# Mutating a helical minibinder against a Microthrixaceae PIN domain

The target was a PIN domain-containing protein from Microthrixaceae.

Target sequence: MRLLVDTHVWLWWLAGEPLSKKAADLVADPVNEVWLSSASVWEAAIKASLGKLDVPEGALDASLGFDELAIRWAHAEAVKELPLHHRDPFDRMIIAQAQVESMTIVTRDHQFDAYEVQLVAA

Starting binder sequence: SKKYTEEEKEKIYKKAYDRASQARVYNLILLEEETGGDKEAIKELEEKYDALFKSIEEKVKNL

In silico complex, binder last:
Amino acid sequence: MRLLVDTHVWLWWLAGEPLSKKAADLVADPVNEVWLSSASVWEAAIKASLGKLDVPEGALDASLGFDELAIRWAHAEAVKELPLHHRDPFDRMIIAQAQVESMTIVTRDHQFDAYEVQLVAA
Amino acid sequence: SKKYTEEEKEKIYKKAYDRASQARVYNLILLEEETGGDKEAIKELEEKYDALFKSIEEKVKNL
């Protein structure tokens, strides 16, 4: 599978926080591509700079086993076509990227159910 | 069903291993800070990731 983890799932995986058995198994399974969006890294960096997230040195190095999903022009344009269910620009970018790239989003956020994307409940 | 070369298996293994190993290192740092190096907590953490690494090896072997 081509999986796109959202920001919370990525950080929970790093911190060893419990995920659903299905999500944890899929993220760990070597047959799956596990992608991390630049939007998630950006969101985490903003929260860390505001003192709202404690991130140990080196934790934001996406090269350690995740495939980096850069934000491309097509992703940014696709956000325009999303229904207005969310106000969070980072979540909207992740959804748009998953639609364009045909990825399955791993998330615990039930608001993602409102979009035309494949989901795995974390 | 796709048959993987040994080079492809090595790359697949490395990605999954790195993802788990990064989490293990980060968790160990957090656990040591929170518990002052509680030996039982560290042992449980190491057993969790040892089992995960074995699972990754087995899955790659069966590709």

All structures and binding effects here were predicted from computer models of the interface, and none was measured.

1. Lysine in place of the binder's Val25, with glutamate in place of Tyr26, was predicted to impair binding. Both sites lay in the first helix. Val25 had made no steady target contact, but Tyr26 had rested against the target's Leu14, Ala15, Pro56 and Ala59. The variant could not be placed reliably, perhaps because a carboxylate suited that nonpolar patch poorly.

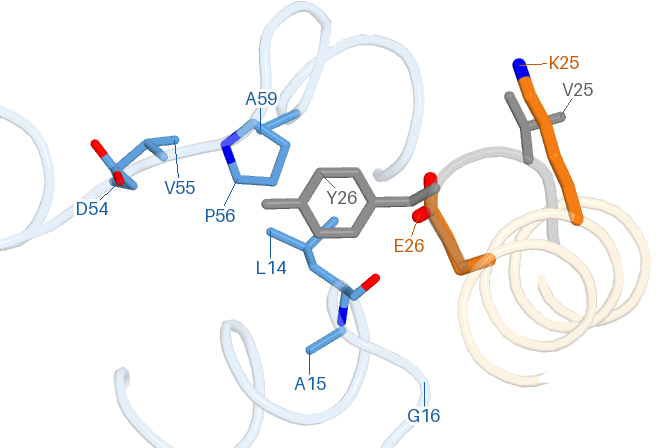
Glutamate for Tyr26 and lysine for Val25 near target Leu14, Ala15, Pro56 and Ala59, with old side chains gray, new ones orange and target residues blue. Throughout, dashed lines are the polar contacts of just the one model drawn; the description keeps to bonds found in a majority of the models.

2. Methionine in place of Arg19, leucine in place of Ala20 and serine in place of Leu63 were together predicted to impair binding severely. Arg19, in the first helix, had hydrogen-bonded to the target's Trp13 and the backbone of Val27 and Gly65, while lying against Val34 and Phe66. Ala20 had grazed target Trp13, and the terminal Leu63 had touched Val31. No dependable binding arrangement emerged. Methionine's side chain cannot donate hydrogen bonds, making it a plausible cause.

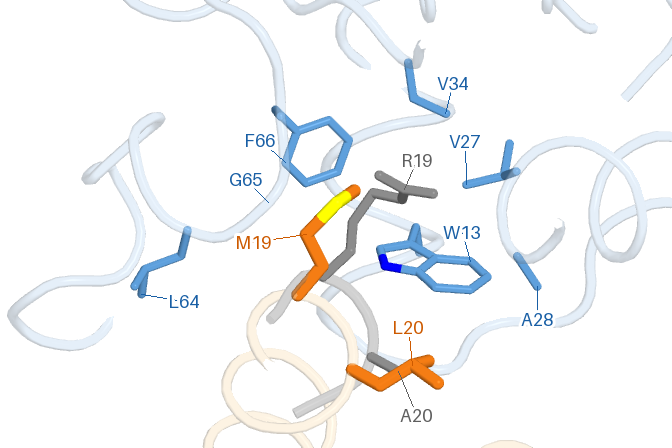
Methionine for Arg19 and leucine for Ala20, laid onto the earlier design's pose, near target Trp13, Val27, Val34 and Gly65.

3. Proline in place of Leu52, in the binder's second helix, was predicted to impair binding, and the modelled complex became uncertain. Leu52 had only brushed the target's Trp13 and Ala28, so lost contacts explained little. Proline lacks the backbone NH that a helix needs and may have distorted the binder itself.

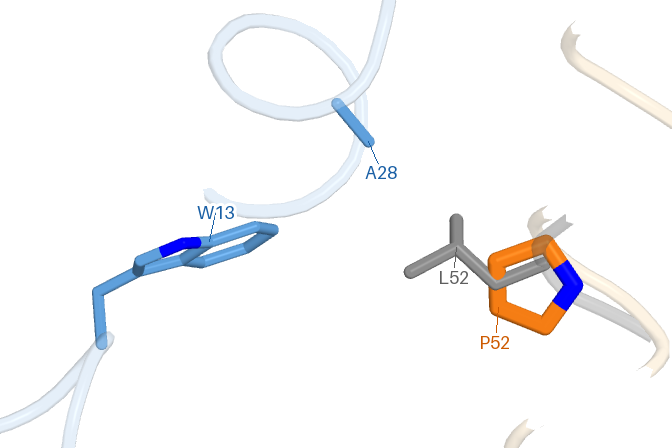
Proline for Leu52, with target Trp13 and Ala28.

4. With tyrosine in place of Ala16, tryptophan in place of Leu30 and leucine in place of Ile56, predicted binding was greatly impaired. Ala16 had sat against the target's Pro30, Leu30 against Ala15, and Ile56 at the edge of Ala28 and Pro30. The variant had no trustworthy placement. Two large rings replacing smaller side chains could have crowded the interface, though neither was tested alone.

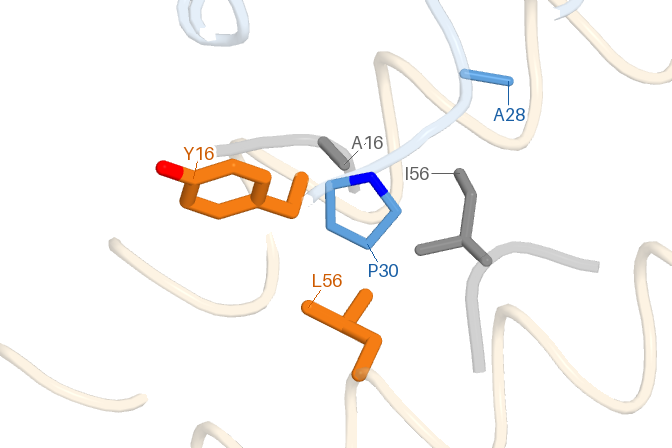
Tyrosine for Ala16 and leucine for Ile56, with target Ala28 and Pro30.

5. Combining methionine in place of Arg19, glutamine in place of Asn27 and leucine in place of Ile56 was predicted to impair binding sharply. Asn27, in the first helix, had touched the target's Ala15, but the model was too uncertain to show what glutamine did there. The other two mutations were chemically conservative, so suspicion fell on the loss of arginine's hydrogen bonds.

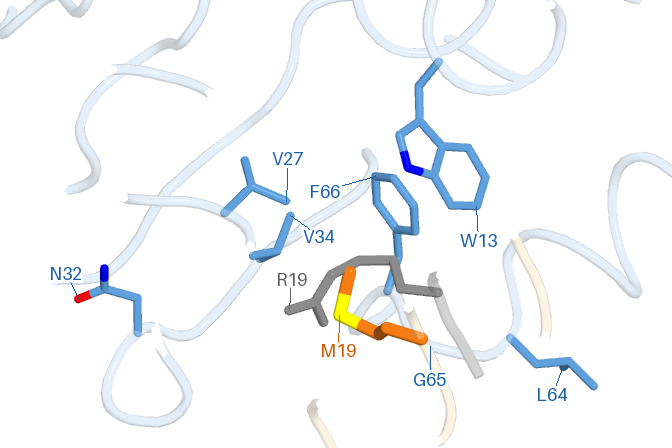
Methionine for Arg19, with target Trp13, Val27, Val34, Gly65 and Phe66.

6. Methionine in place of Arg19, paired with phenylalanine in place of Leu63, was predicted to impair binding heavily and yielded no credible complex. Leu63 had contacted only the target's Val31, whereas Arg19 had tied together several stretches of target backbone. The same result with three different sets of accompanying mutations implicated the methionine. The starting binder remained the best design so far.

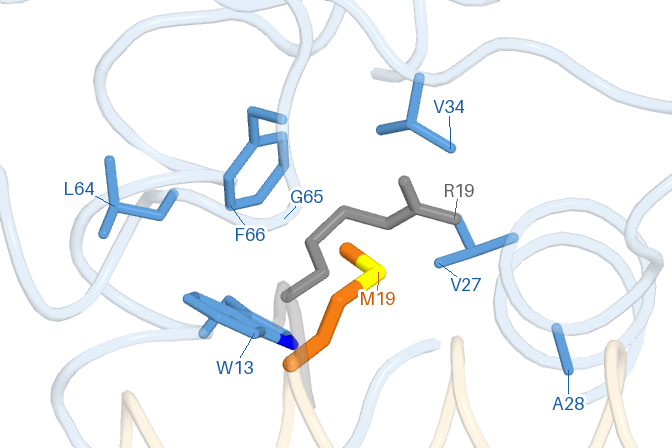
Methionine for Arg19, with target Trp13, Val27, Ala28, Val34 and Gly65.

7. Glutamine in place of Asn27, on its own, was predicted to improve binding greatly. Asparagine had simply touched the target's Ala15. Glutamine kept that contact, reached Gly16 and hydrogen-bonded to the backbone of Leu14, while the binder's Ile56 settled against target Pro30. The extra methylene apparently brought the amide within reach of the backbone at the end of a target helix. This became the best design so far, and the result suggested that variant 5 had suffered from its other mutations.

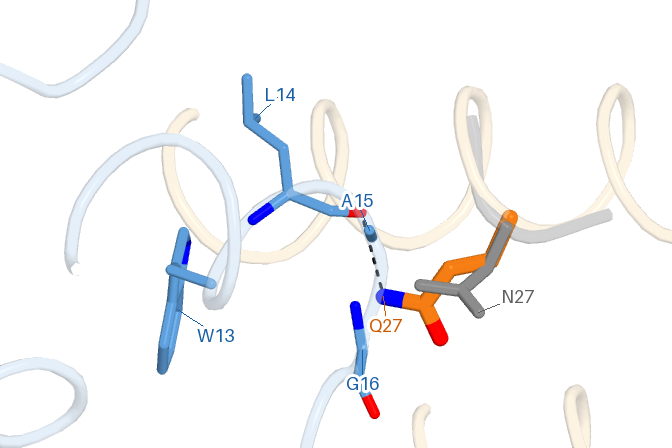
Glutamine for Asn27, with target Trp13, Leu14, Ala15 and Gly16.

8. Phenylalanine in place of Leu30 and serine in place of Leu52 were predicted to impair binding. Leucine's contact with the target's Ala15 disappeared with Phe30, and Ser52 lost the faint contacts with target Trp13 and Ala28. The binder's Lys15 drew closer to target Asp67, but the pair was dropped. The rigid ring may have fitted less well than leucine, or serine may have loosened the second helix.

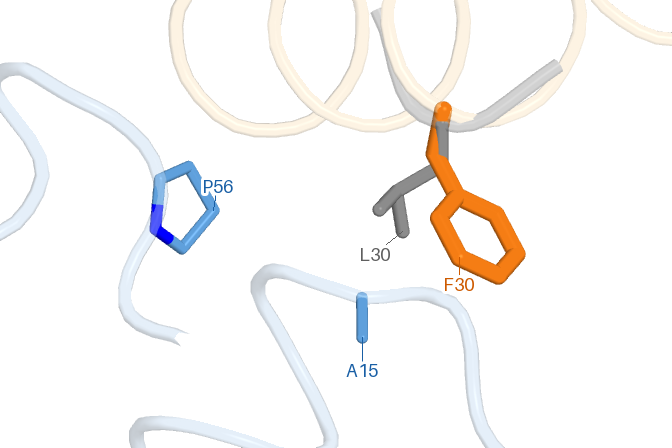
Phenylalanine for Leu30, with target Ala15 and Pro56.

9. For leucine in place of Gln22, valine in place of Tyr26 and asparagine in place of Gln27, the prediction was a large impairment of binding. Leu22 touched the target's Leu14 and Ala62 but gave up a hydrogen bond to the Asp61 backbone. Val26 kept target Leu14 and Pro56 but lost Ala15. Asn27 forfeited the Leu14 hydrogen bond and the Gly16 contact. The binder's Leu30 gained target Pro56, while Ile56 left Pro30. Undoing the mutation from variant 7 probably accounted for much of the loss.

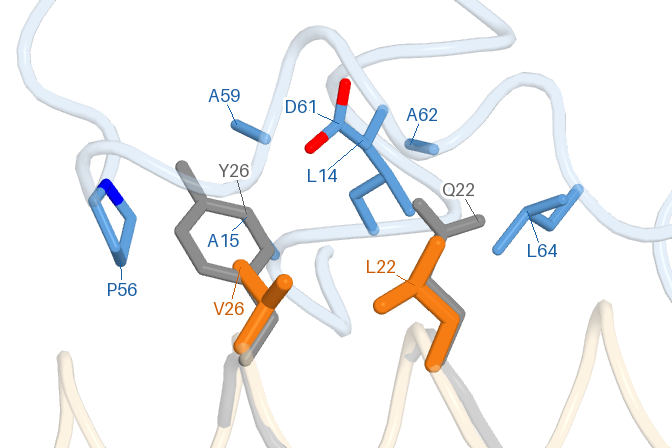
Leucine for Gln22 and valine for Tyr26, with target Leu14, Ala15, Pro56, Asp61 and Ala62.

10. Tyrosine in place of Arg19, with valine in place of Leu52, was predicted to impair binding drastically, leaving the binder's position unresolved. Leu52 had been marginal to the interface, while Arg19 had still been bonding to the backbone of the target's Val27 and Gly65. A stiff ring with one hydroxyl presumably could not replace a flexible side chain with several hydrogen-bond donors, although valine's poor helix propensity may have contributed.

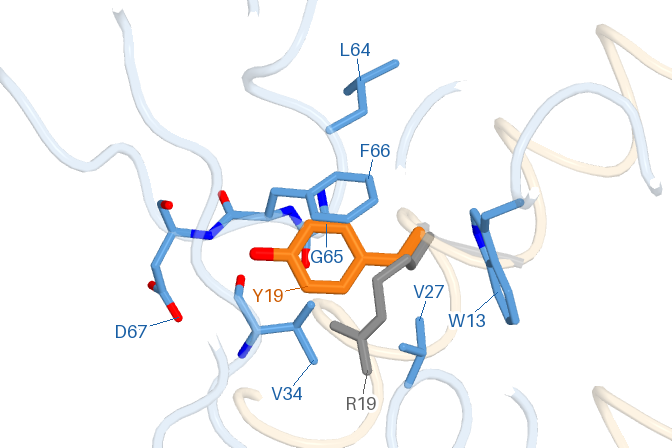
Tyrosine for Arg19, laid onto the earlier design's pose, near target Trp13, Val27, Val34, Gly65 and Phe66.

11. Glutamate in place of Lys11, glycine in place of Gln22 and isoleucine in place of Tyr26 were jointly predicted to improve binding. Position 11 had no steady target contact before or after. Gly22 lost the hydrogen bond to the target's Asp61 and only skimmed Leu14. Ile26 kept target Leu14 and Pro56 and exchanged Ala15 for Ala59. A compact hydrophobic side chain may have fitted this patch more snugly, but no variant separated the three mutations. All were carried forward in the new best design so far.

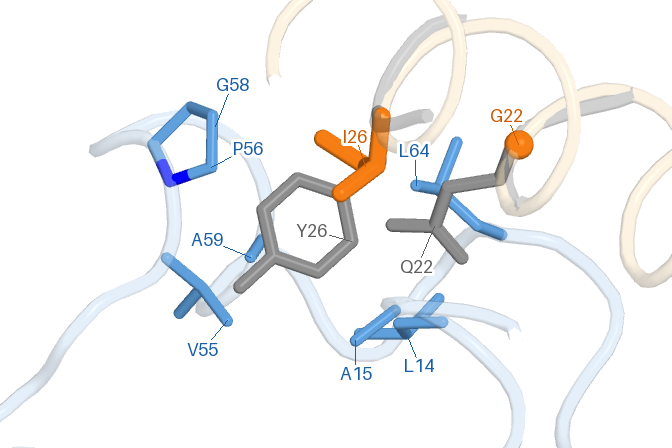
Isoleucine for Tyr26 and glycine for Gln22, with target Leu14, Ala15, Pro56 and Ala59.

12. Lysine in place of Glu33, together with valine in place of Ile56, was predicted to improve binding. Neither residue at position 33 contacted the target steadily, and valine lay against target Pro30 just as isoleucine had, so the contacts did not explain the gain. Both mutations were kept, making this the best design so far.

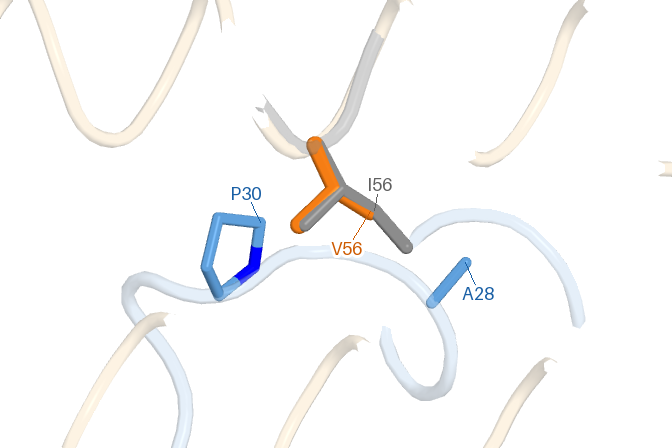
Valine for Ile56, with target Ala28 and Pro30.

13. Leucine in place of Ala23 was predicted to impair binding severely. The alanine's methyl group, in the first helix, had nestled against the target's Trp13 and Leu14, and with leucine no convincing complex formed in the model. Since this was the only mutation, the likely reading was that the site had no room for a larger side chain.

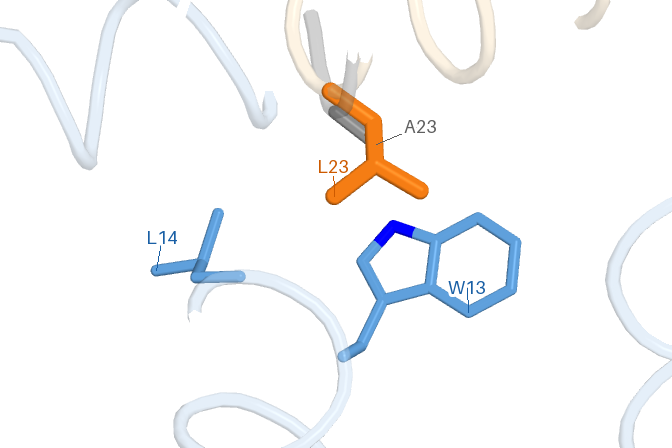
Leucine for Ala23, with target Trp13 and Leu14.

14. Asparagine in place of Lys15 and threonine in place of Asp18, both in the first helix, were predicted to impair binding greatly. Lys15 had formed a salt bridge with Asp67 on a target strand, whereas the shorter, neutral asparagine hardly reached Asp67 or Gly65. Thr18 actually made firmer contact with target Leu64 and Gly65 than aspartate had. The lost charge pair therefore seemed the likelier cause.

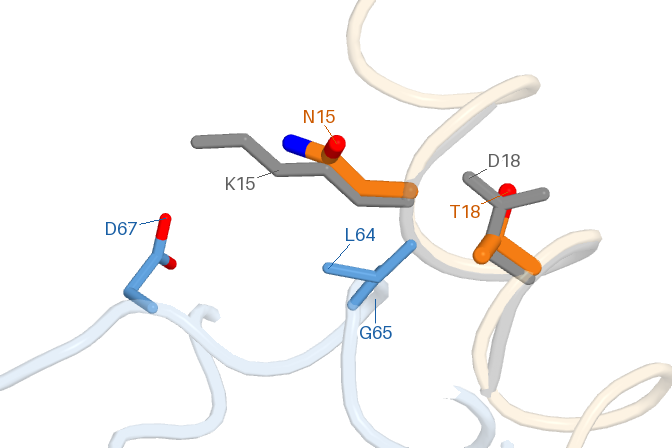
Threonine for Asp18 and asparagine for Lys15, with target Leu64, Gly65 and Asp67.

15. With tryptophan in place of Ala23, binding was predicted to be badly impaired. Alanine's close fit against the target's Trp13 and Leu14 gave way to a complex that could not be modelled reliably. Aliphatic and aromatic replacements had now fared alike, which pointed to size as the problem.

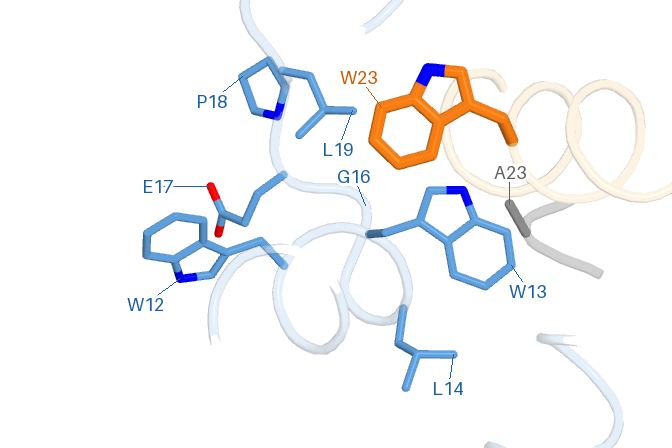
Tryptophan for Ala23, with target Trp12, Trp13, Leu14 and Gly16.

16. Alanine in place of Val60, late in the second helix, was predicted to leave binding essentially unchanged. Alanine still touched the target's Pro30, and the binder's Leu63 picked up a contact with target Val31. A methyl group seemed sufficient here, but it offered no advantage, and valine stayed.

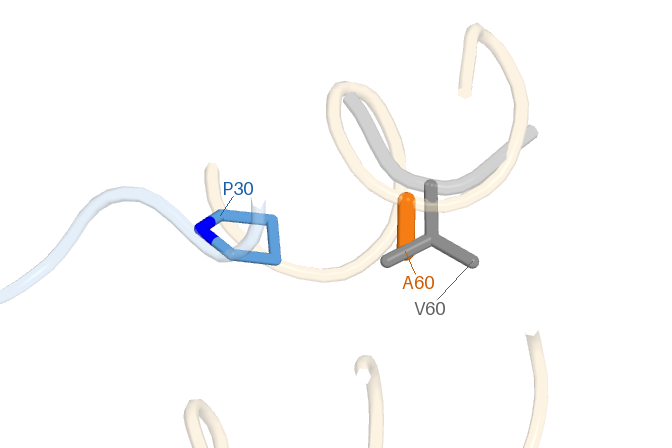
Alanine for Val60, with target Pro30.

17. Glycine in place of Ala16 made little difference to predicted binding. Contact with the target's Pro30 became faint. The binder's Lys15 shifted its packing from target Asp67 to Gly65, and Gln27 lost a hydrogen bond to the Trp13 backbone. Meanwhile the binder's Arg19 gained one to the target's Asn32 backbone, and Leu63 met Val31. These changes may have cancelled out, and alanine was retained.

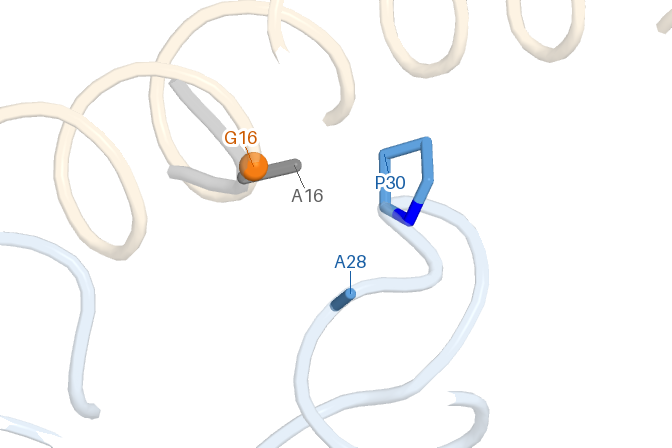
Glycine for Ala16, with target Ala28 and Pro30.

The best design overall was variant 12, which had a confidently modelled interface and was predicted to bind far better than the starting binder. It carried Glu11, Gly22, Ile26, Gln27, Lys33 and Val56.

Final binder sequence: SKKYTEEEKEEIYKKAYDRASGARVIQLILLEKETGGDKEAIKELEEKYDALFKSVEEKVKNL

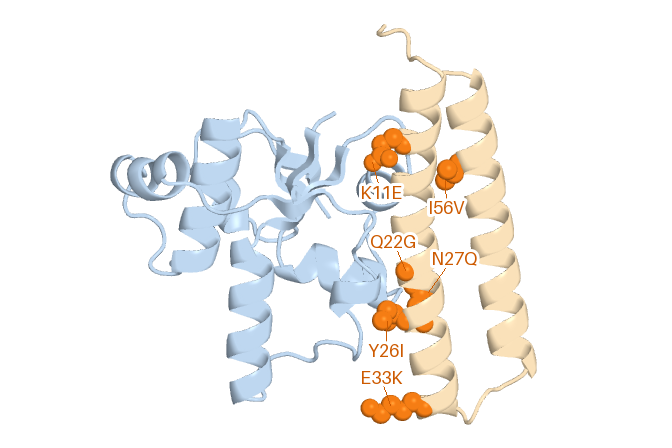
The whole final complex, with the target pale blue, the binder pale orange and the side chains that differ from the start as orange spheres.

Against this target, the predictions favored long polar side chains that reached exposed backbone. The binder's Gln27, the only improvement isolated to one mutation, ended up hydrogen-bonded to target Trp13 and Leu14. Arg19 bonded to target Trp13, Val27 and Asp29, and every variant replacing it fared much worse, though each carried other mutations. Lysines at binder positions 15 and 59 formed salt bridges with target Asp67 and Asp29, respectively.

The nonpolar sites appeared to favor modest side chains: alanine at binder position 23 against target Trp13 and Leu14, isoleucine at 26 against Leu14, Pro56 and Ala62, and leucine at 30 against Ala15. The binder's Ile12, Ala16, Val56 and Val60 surrounded target Pro30, where trimming position 16 or 60 was tolerated.

The predictions argued most directly against bulk at binder position 23, the shorter asparagine at 27 and proline at 52. On evidence from combined mutations, they also disfavored losing Arg19 or Lys15, an acid at 26, and aromatic rings at 16 or 30.